Student: The target is a YubB ferredoxin-like domain-containing protein from Gammaproteobacteria, with this sequence: MDQESIVYGCIKDISPSALESERIRVNREAMLSLPHADEWPFLSQEMFSIPGVSAPFFNYQTEVMHFGASYKAVEYEWDQWIAQFESLLSKMYWVSATVHLETELSGTHTFTWEANGSFHKPGSGNMRVRCEWSHEGSLGI

The starting design is a 69-residue minibinder: QKREYEVVFKFKGDDGKEKTFSSPVENDEDFQDFLSAFRDFMKNNGIDVDFRDVYDFLKLFAKLINRSQ

A model of the two together, with the target as the first chain:
Amino acid sequence: MDQESIVYGCIKDISPSALESERIRVNREAMLSLPHADEWPFLSQEMFSIPGVSAPFFNYQTEVMHFGASYKAVEYEWDQWIAQFESLLSKMYWVSATVHLETELSGTHTFTWEANGSFHKPGSGNMRVRCEWSHEGSLGI
Amino acid sequence: QKREYEVVFKFKGDDGKEKTFSSPVENDEDFQDFLSAFRDFMKNNGIDVDFRDVYDFLKLFAKLINRSQ
């Protein structure tokens, strides 16, 4: 039995005043270093909205780089997926990132990265990771 | 580069009230303490969930902790 996993979310950064800022250029280059989807990677260029490539340049106050993909049972390799995502984040400018993992057996898990300080700068610093899982059910009466 | 992990579990019973359990976890010893406290939390609050769902969640988090070392 092949279980499906759905992963989606976004990376958020400060929207720059100029369309071709260092923030946009560095983030675009980091995402373009990802493999293409036909190689069946955990992260592919095609799963992301990439500034100046697959999404409009203009964002109002927040640059949003959204993504989504479905996998065969990625929760069993989730540590590898997260490692690749954090490697990508380490190369980028960002304020926060959110990843939702939807599984058939255990529901939805939400992982949030927050920059230490105003924003994360490529290669710069510590980040805080939060994993949230929500469940509804009967109290054991 | 330094990373901090926090696990948050939120349970909403049929009375509509939400109960929250959270703990920072940075190493294997913290994870074992987390598991013990989590079990106590569920027991003390009478939470009746399928342990399979709980174990699947905890396995995902355990893999994150092991990777960070």
């Amino acid at each position: 039995m092949d279980q499906e996993s759905i992963v989606y979310g976004c990376i958020k950064d400060i929207s720059p005043s100029a369309l071709e800022s260092e923030r946009i250029r560095v983030n675009r280059e980091a995402m373009l270093s990802l493999p293409h989807a036909d190689e069946w990677p955990f992260l592919s260029q095609e799963m992301f909205s990439i500034p100046g490539v697959s999404a409009p340049f203009f964002n109002y106050q927040t640059e949003v780089m959204h993504f989504g993909a479905s996998y065969k049972a990625v929760e069993y390799e989730w540590d590898q997926w997260i490692a690749q995502f954090e490697s990508l984040l380490s190369k980028m400018y960002w304020v926060s990132a959110t990843v939702h993992l939807e599984t058939e057996l255990s529901g939805t898990h939400t992982f949030t990265w927050e920059a230490n300080g105003s924003f994360h700068k490529p290669g710069s610093g510590n980040m805080r990771v939060r994993c949230e899982w929500s469940h509804e059910g009967s109290l054991g009466i | 580069q330094k990373r901090e992990y926090e696990v948050v579990f939120k349970f909403k019973g049929d009375d509509g009230k939400e109960k929250t359990f959270s703990s920072p976890v940075e190493n294997d010893e913290d994870f074992q303490d987390f598991l013990s406290a989590f079990r106590d939390f569920m027991k003390n609050n009478g939470i009746d969930v399928d342990f399979r769902d709980v174990y699947d969640f905890l396995k995902l988090f355990a893999k994150l902790i092991n990777r960070s070392q």

How does it sit on the target?

Tutor: It has no placement we can trust. Every structure here, like every rise, fall or tie in binding, is a computed estimate rather than a measurement.

Student: Taking it as the parent, what does Lys12→Arg do on the binder's first strand?

Tutor: Computed binding stays about level, so the parent stands. Arg12 forms backbone hydrogen bonds with target His135 and Gly137, but these need no particular side chain.

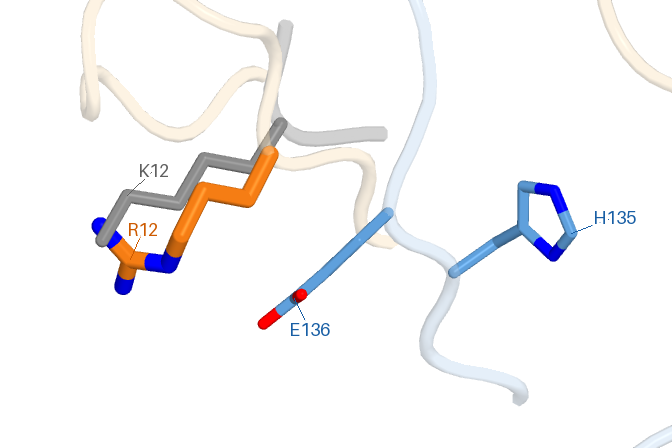
Lys12→Arg near target His135 and Glu136, with the old side chain gray, the new one orange and target residues blue. The close-ups each come from a single predicted structure, whose polar contacts are dashed; the text follows the consensus of the predictions, so the two can differ.

Student: What about Val7→His + Phe57→Ile, on that strand and the second helix?

Tutor: That is a poorer predicted binder. Neither it nor the parent docks convincingly, so contacts cannot say why.

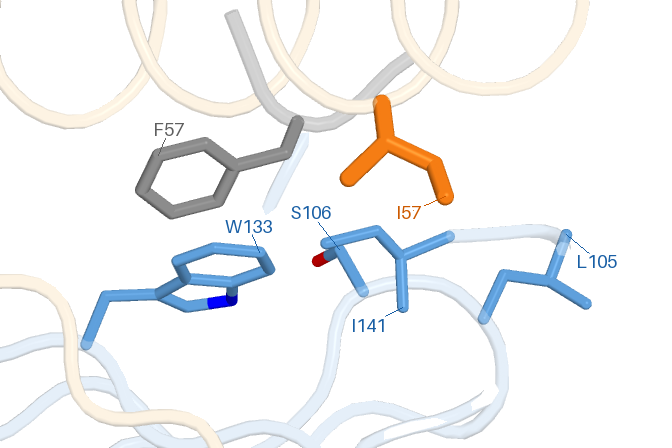
Phe57→Ile near target Leu105, Ser106 and Trp133, with the old binder overlaid on the new pose.

Student: And Val49→Gln + Asp56→Tyr?

Tutor: Computed binding hardly moves. A more polar loop residue and an aromatic ring on the second helix leave the placement unresolved.

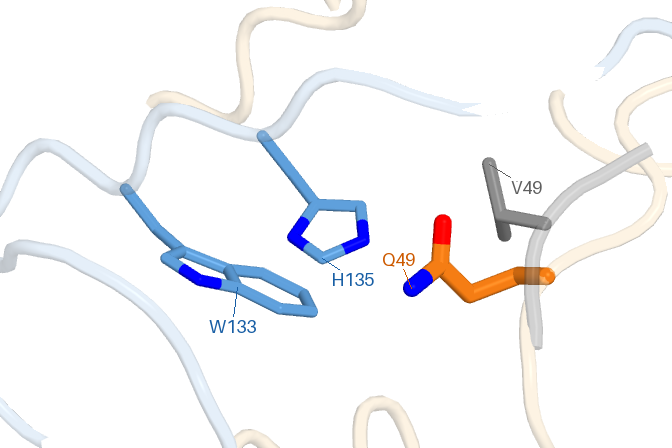
Val49→Gln beside target Trp133 and His135.

Student: Lys2→Pro + Phe61→Leu?

Tutor: The prediction is essentially unchanged. Proline removes a backbone hydrogen-bond donor from the first strand, but there is no reliable interface to judge that against.

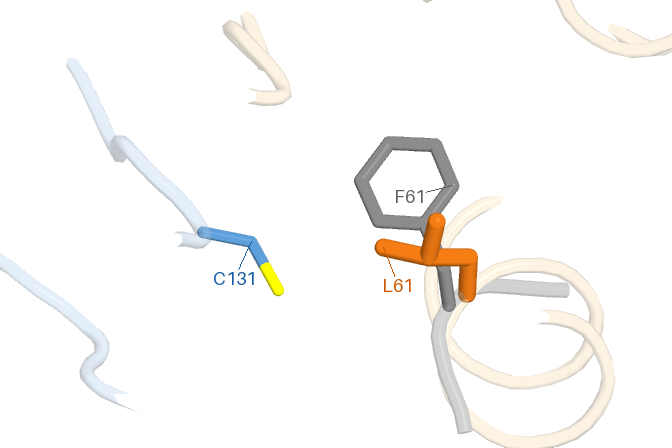
Phe61→Leu near target Cys131.

Student: How about Lys2→His + Arg3→Tyr?

Tutor: Predicted binding is much the same. Replacing two positive side chains with rings still gives no settled pose.

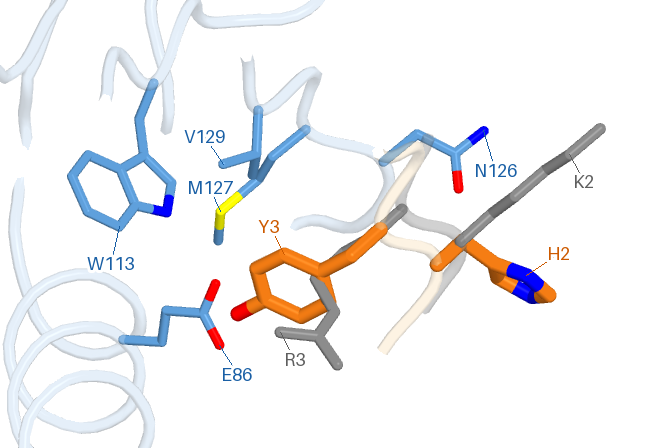
Lys2→His + Arg3→Tyr near target Glu86, Asn126, Met127 and Val129.

Student: What happens with Phe11→Leu + Asp56→His?

Tutor: Computed binding goes down. The docking remains uncertain, and neither swap can be singled out.

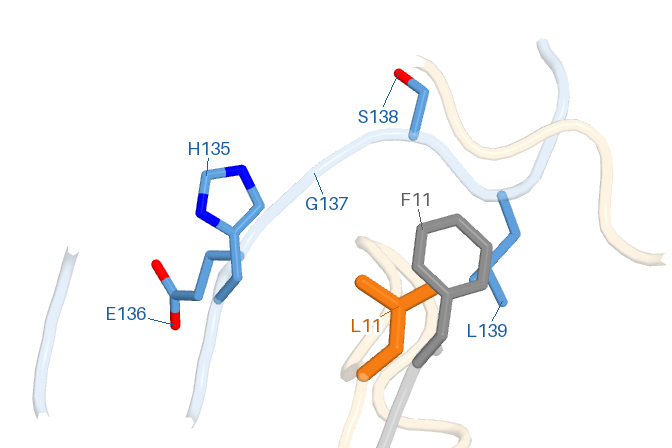
Phe11→Leu beside target His135, Gly137 and Leu139.

Student: And Phe9→Gln + Lys10→Asn?

Tutor: These neighboring strand swaps make a poorer predicted binder. Again, there are no dependable contacts to explain it.

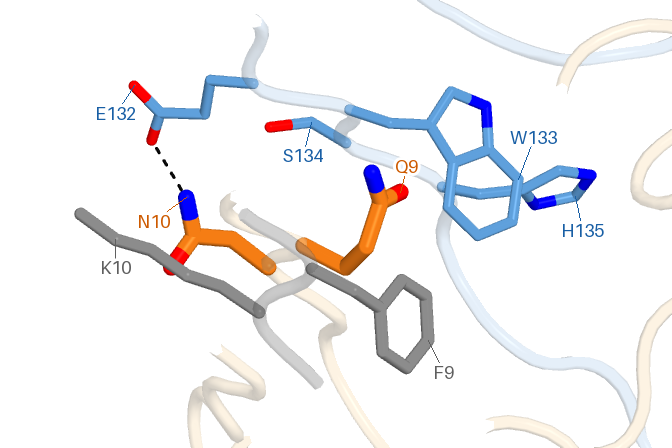
Phe9→Gln + Lys10→Asn near target Glu132, Trp133 and His135.

Student: What does Arg3→Ile + Asp56→Leu do?

Tutor: Computed binding goes up, and this becomes the parent. A credible pose emerges, with Ile3 against target Met127 and Val129, and Leu56 against target Glu75. Isoleucine plausibly suits that greasy patch, while removing Asp56 may avoid repulsion from Glu75. Tyr and His at 56 also removed the charge without a gain, though, and the credit cannot be divided.

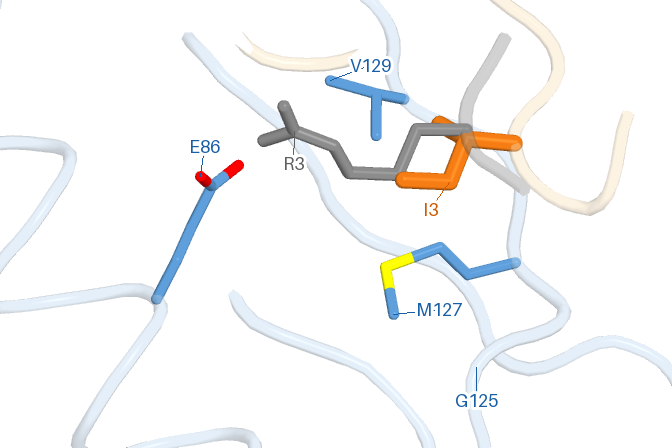
Arg3→Ile near target Met127 and Val129.

Student: From there, Thr20→Val + Asp53→Ala?

Tutor: It is a better predicted binder, and both swaps carry forward. Position 20, on the second strand, makes no lasting target contact either way. On the second helix, Ala53 gives up the aspartate's hydrogen bonds to target Ser106 but still rests against Ser106 and Trp133. Perhaps a small uncharged group is easier to bury there, although valine could also help by favoring the strand.

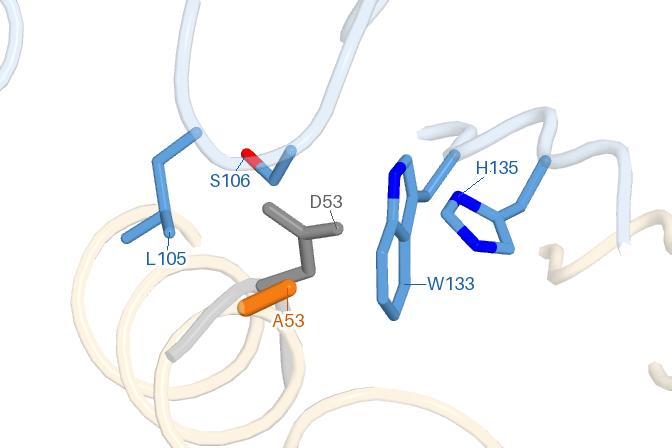
Thr20→Val + Asp53→Ala, showing position 53 near target Leu105, Ser106 and Trp133.

Student: What about Phe11→Lys + Phe57→Met?

Tutor: Computed binding drops sharply, and the pose becomes unreliable. In the parent, Phe11 lies against target His135, Gly137 and Leu139, while Phe57 meets His109 and Trp133. Replacing both rings with flexible chains, one charged, probably removes too much packing.

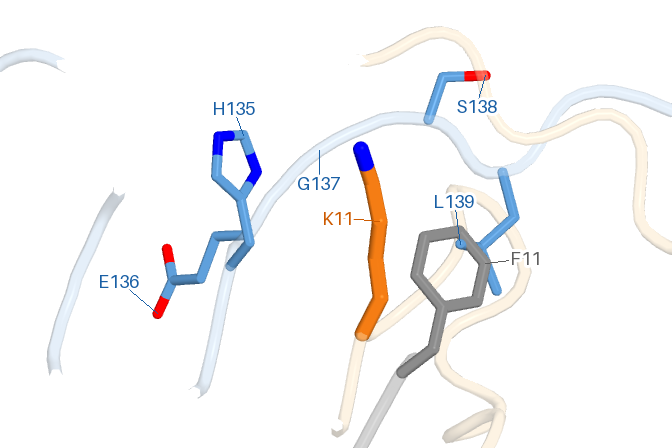
Phe11→Lys + Phe57→Met, showing position 11 near target His135, Gly137 and Leu139.

Student: And Phe11→His alone?

Tutor: Predicted binding holds about steady, and the parent keeps Phe11. Histidine loses the contact with target Leu139, but still touches Gly137 and hydrogen-bonds to His135. A polar ring seems an even trade here.

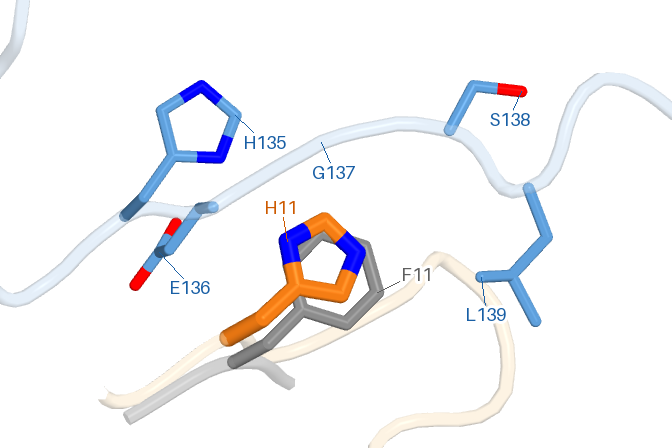
Phe11→His beside target His135, Gly137 and Leu139.

Student: What does Leu60→Trp do on the second helix?

Tutor: It gives a far better predicted binder, which takes over as parent. Leucine already touches target Glu75, Trp78, Leu101 and His109. Tryptophan keeps these contacts, reaches Phe111 and hydrogen-bonds to the backbone of Glu75. The larger ring probably fills this pocket between the target's helix and sheet more completely. Elsewhere, binder Tyr5 gains a hydrogen bond to target Glu86.

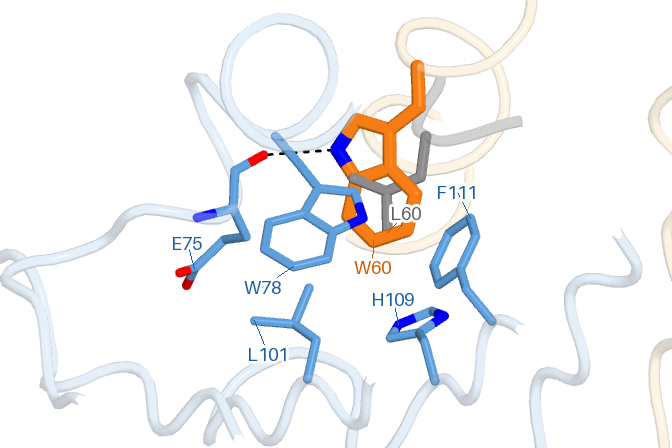
Leu60→Trp among target Glu75, Trp78, Leu101, His109 and Phe111.

Student: How does Val8→Asp fare?

Tutor: Computed binding falls, so Val8 stays. Both residues lie against target Arg130 and Glu132 and pair through the backbone with Cys131 and Trp133. Aspartate adds a salt bridge to Arg130, but also sits near the negative Glu132. That repulsion, with aspartate's poor fit to strands, may outweigh the bridge.

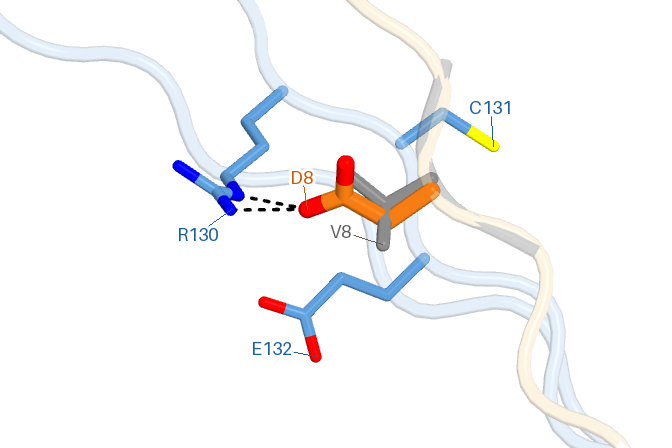
Val8→Asp beside target Arg130, Cys131 and Glu132.

Student: And Val49→Ala + Lys63→Arg?

Tutor: The pair makes a poorer predicted binder and is dropped. Arg63 adds a salt bridge to target Asp79, which lysine merely touches. Ala49, however, loses valine's hold on target Trp133 and His135. That lost packing is a plausible cause, though neither swap is tested alone.

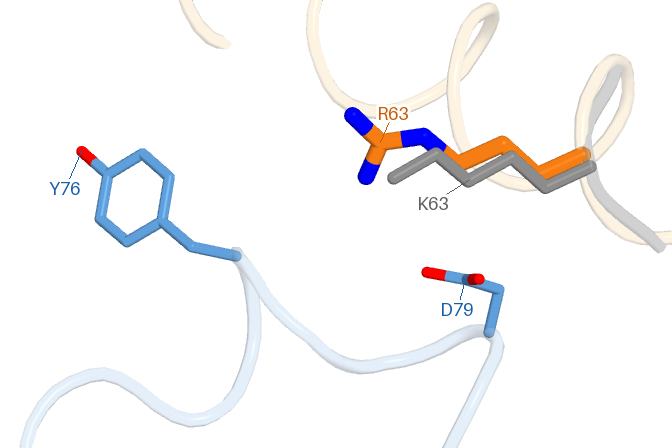
Val49→Ala + Lys63→Arg, showing position 63 near target Tyr76 and Asp79.

Student: What about Phe9→Val?

Tutor: There is little change in computed binding, and the parent stands. Phenylalanine rests on target Trp133 and His135, whereas valine only grazes Trp133. Binder Phe11 now reaches Trp133, which may compensate.

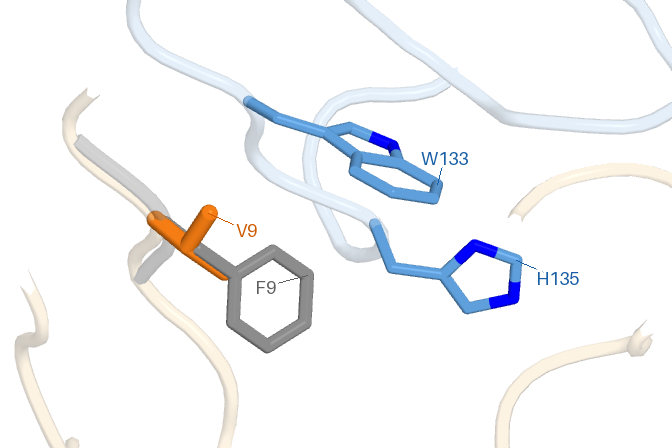
Phe9→Val near target Trp133 and His135.

Student: And Phe9→Val + Trp60→Val?

Tutor: Computed binding goes down steeply. Phe9→Val alone is neutral, which points to position 60. Of the pocket residues, valine touches only target Trp78, and the hydrogen bond to Glu75 disappears. It is probably too short to fill the space.

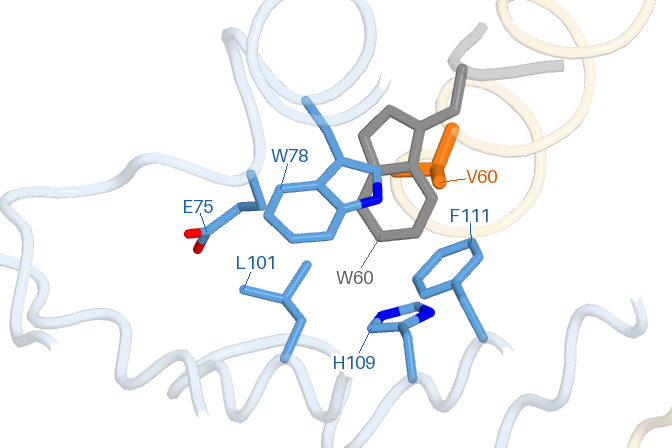
Phe9→Val + Trp60→Val, showing position 60 near target Glu75, Trp78, Leu101, His109 and Phe111.

Student: What does Gln1→Ser + Asp48→Lys give?

Tutor: A better predicted binder, and the new parent. Ser1 touches target Gly125 as glutamine does. In the loop before the second helix, Lys48 just brushes target His135, where aspartate has no lasting contact. Elsewhere, binder Asp14 gains a hydrogen bond to target Ser138. These small shifts do not clearly explain the gain.

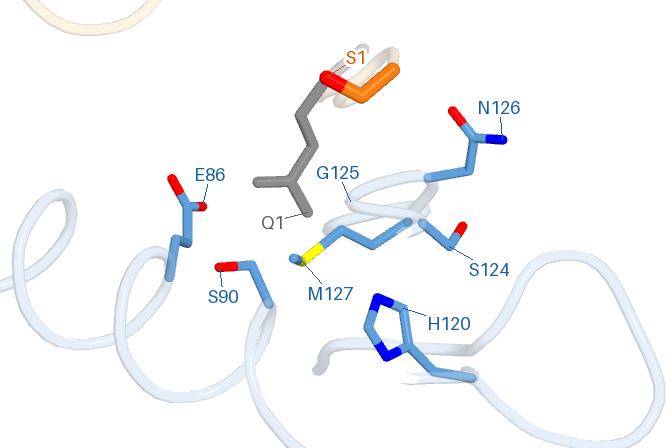
Gln1→Ser + Asp48→Lys, showing position 1 near target Ser124, Gly125 and Asn126.

Student: How about Tyr5→Phe?

Tutor: Predicted binding is far poorer, so Tyr5 stays. Phenylalanine still meets target Val129, but loses both the hydrogen bond and the packing with Glu86. Since only a hydroxyl is removed, that bond probably helps anchor this end of the strand.

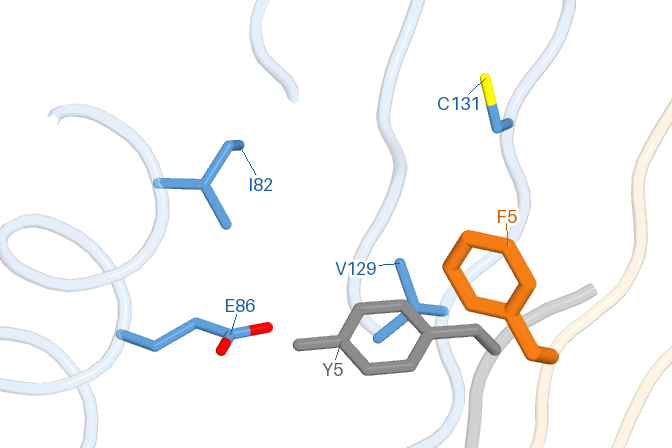
Tyr5→Phe near target Ile82, Glu86 and Val129.

Student: And Lys12→Arg on this parent?

Tutor: Computed binding is about the same, and Lys12 remains. Both residues hydrogen-bond to target His135 and Gly137 through the backbone, which likely explains the tie.

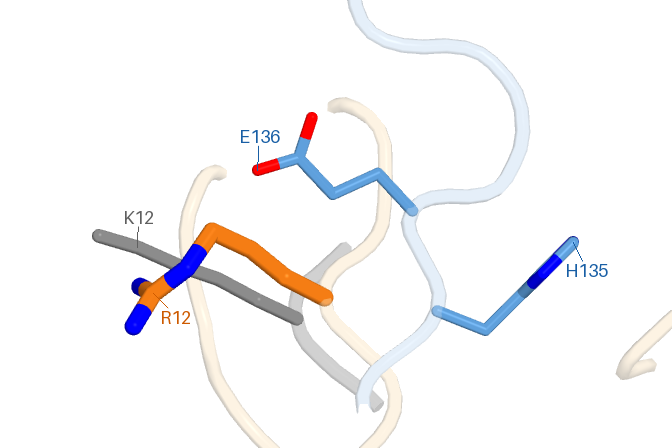
Lys12→Arg near target His135 and Glu136.

Student: Which design comes out best overall?

Tutor: The one carrying Gln1→Ser + Arg3→Ile + Thr20→Val + Asp48→Lys + Asp53→Ala + Asp56→Leu + Leu60→Trp. It is a far better predicted binder than the start, with a confidently modelled interface.

Its sequence is: SKIEYEVVFKFKGDDGKEKVFSSPVENDEDFQDFLSAFRDFMKNNGIKVDFRAVYLFLKWFAKLINRSQ

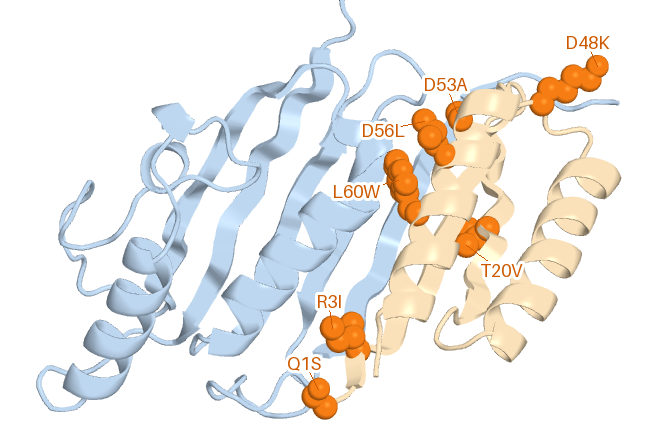
The whole final complex, with the target pale blue, the binder pale orange and side chains that differ from the start as orange spheres.

Student: So what does this target want from a binder?

Tutor: The predictions favor a strand that pairs backbone to backbone along target Met127 through Gly137, with a helix packed alongside. The clearest side-chain needs are tryptophan at binder position 60, filling the pocket by target Trp78 and Phe111, and tyrosine at 5, offering its hydroxyl to target Glu86. At binder position 8, valine is favored over aspartate.

Swaps made in pairs give weaker support for hydrophobic residues at binder positions 3, 49 and 56, alanine at 53 and a ring at 57. Position 9 tolerates valine, 11 histidine and 12 arginine.

The predictions argue against shrinking Trp60, removing the Tyr5 hydroxyl or giving up the rings at 11 and 57 together. They also caution against counting on a new salt bridge that comes with a nearby like charge or lost packing.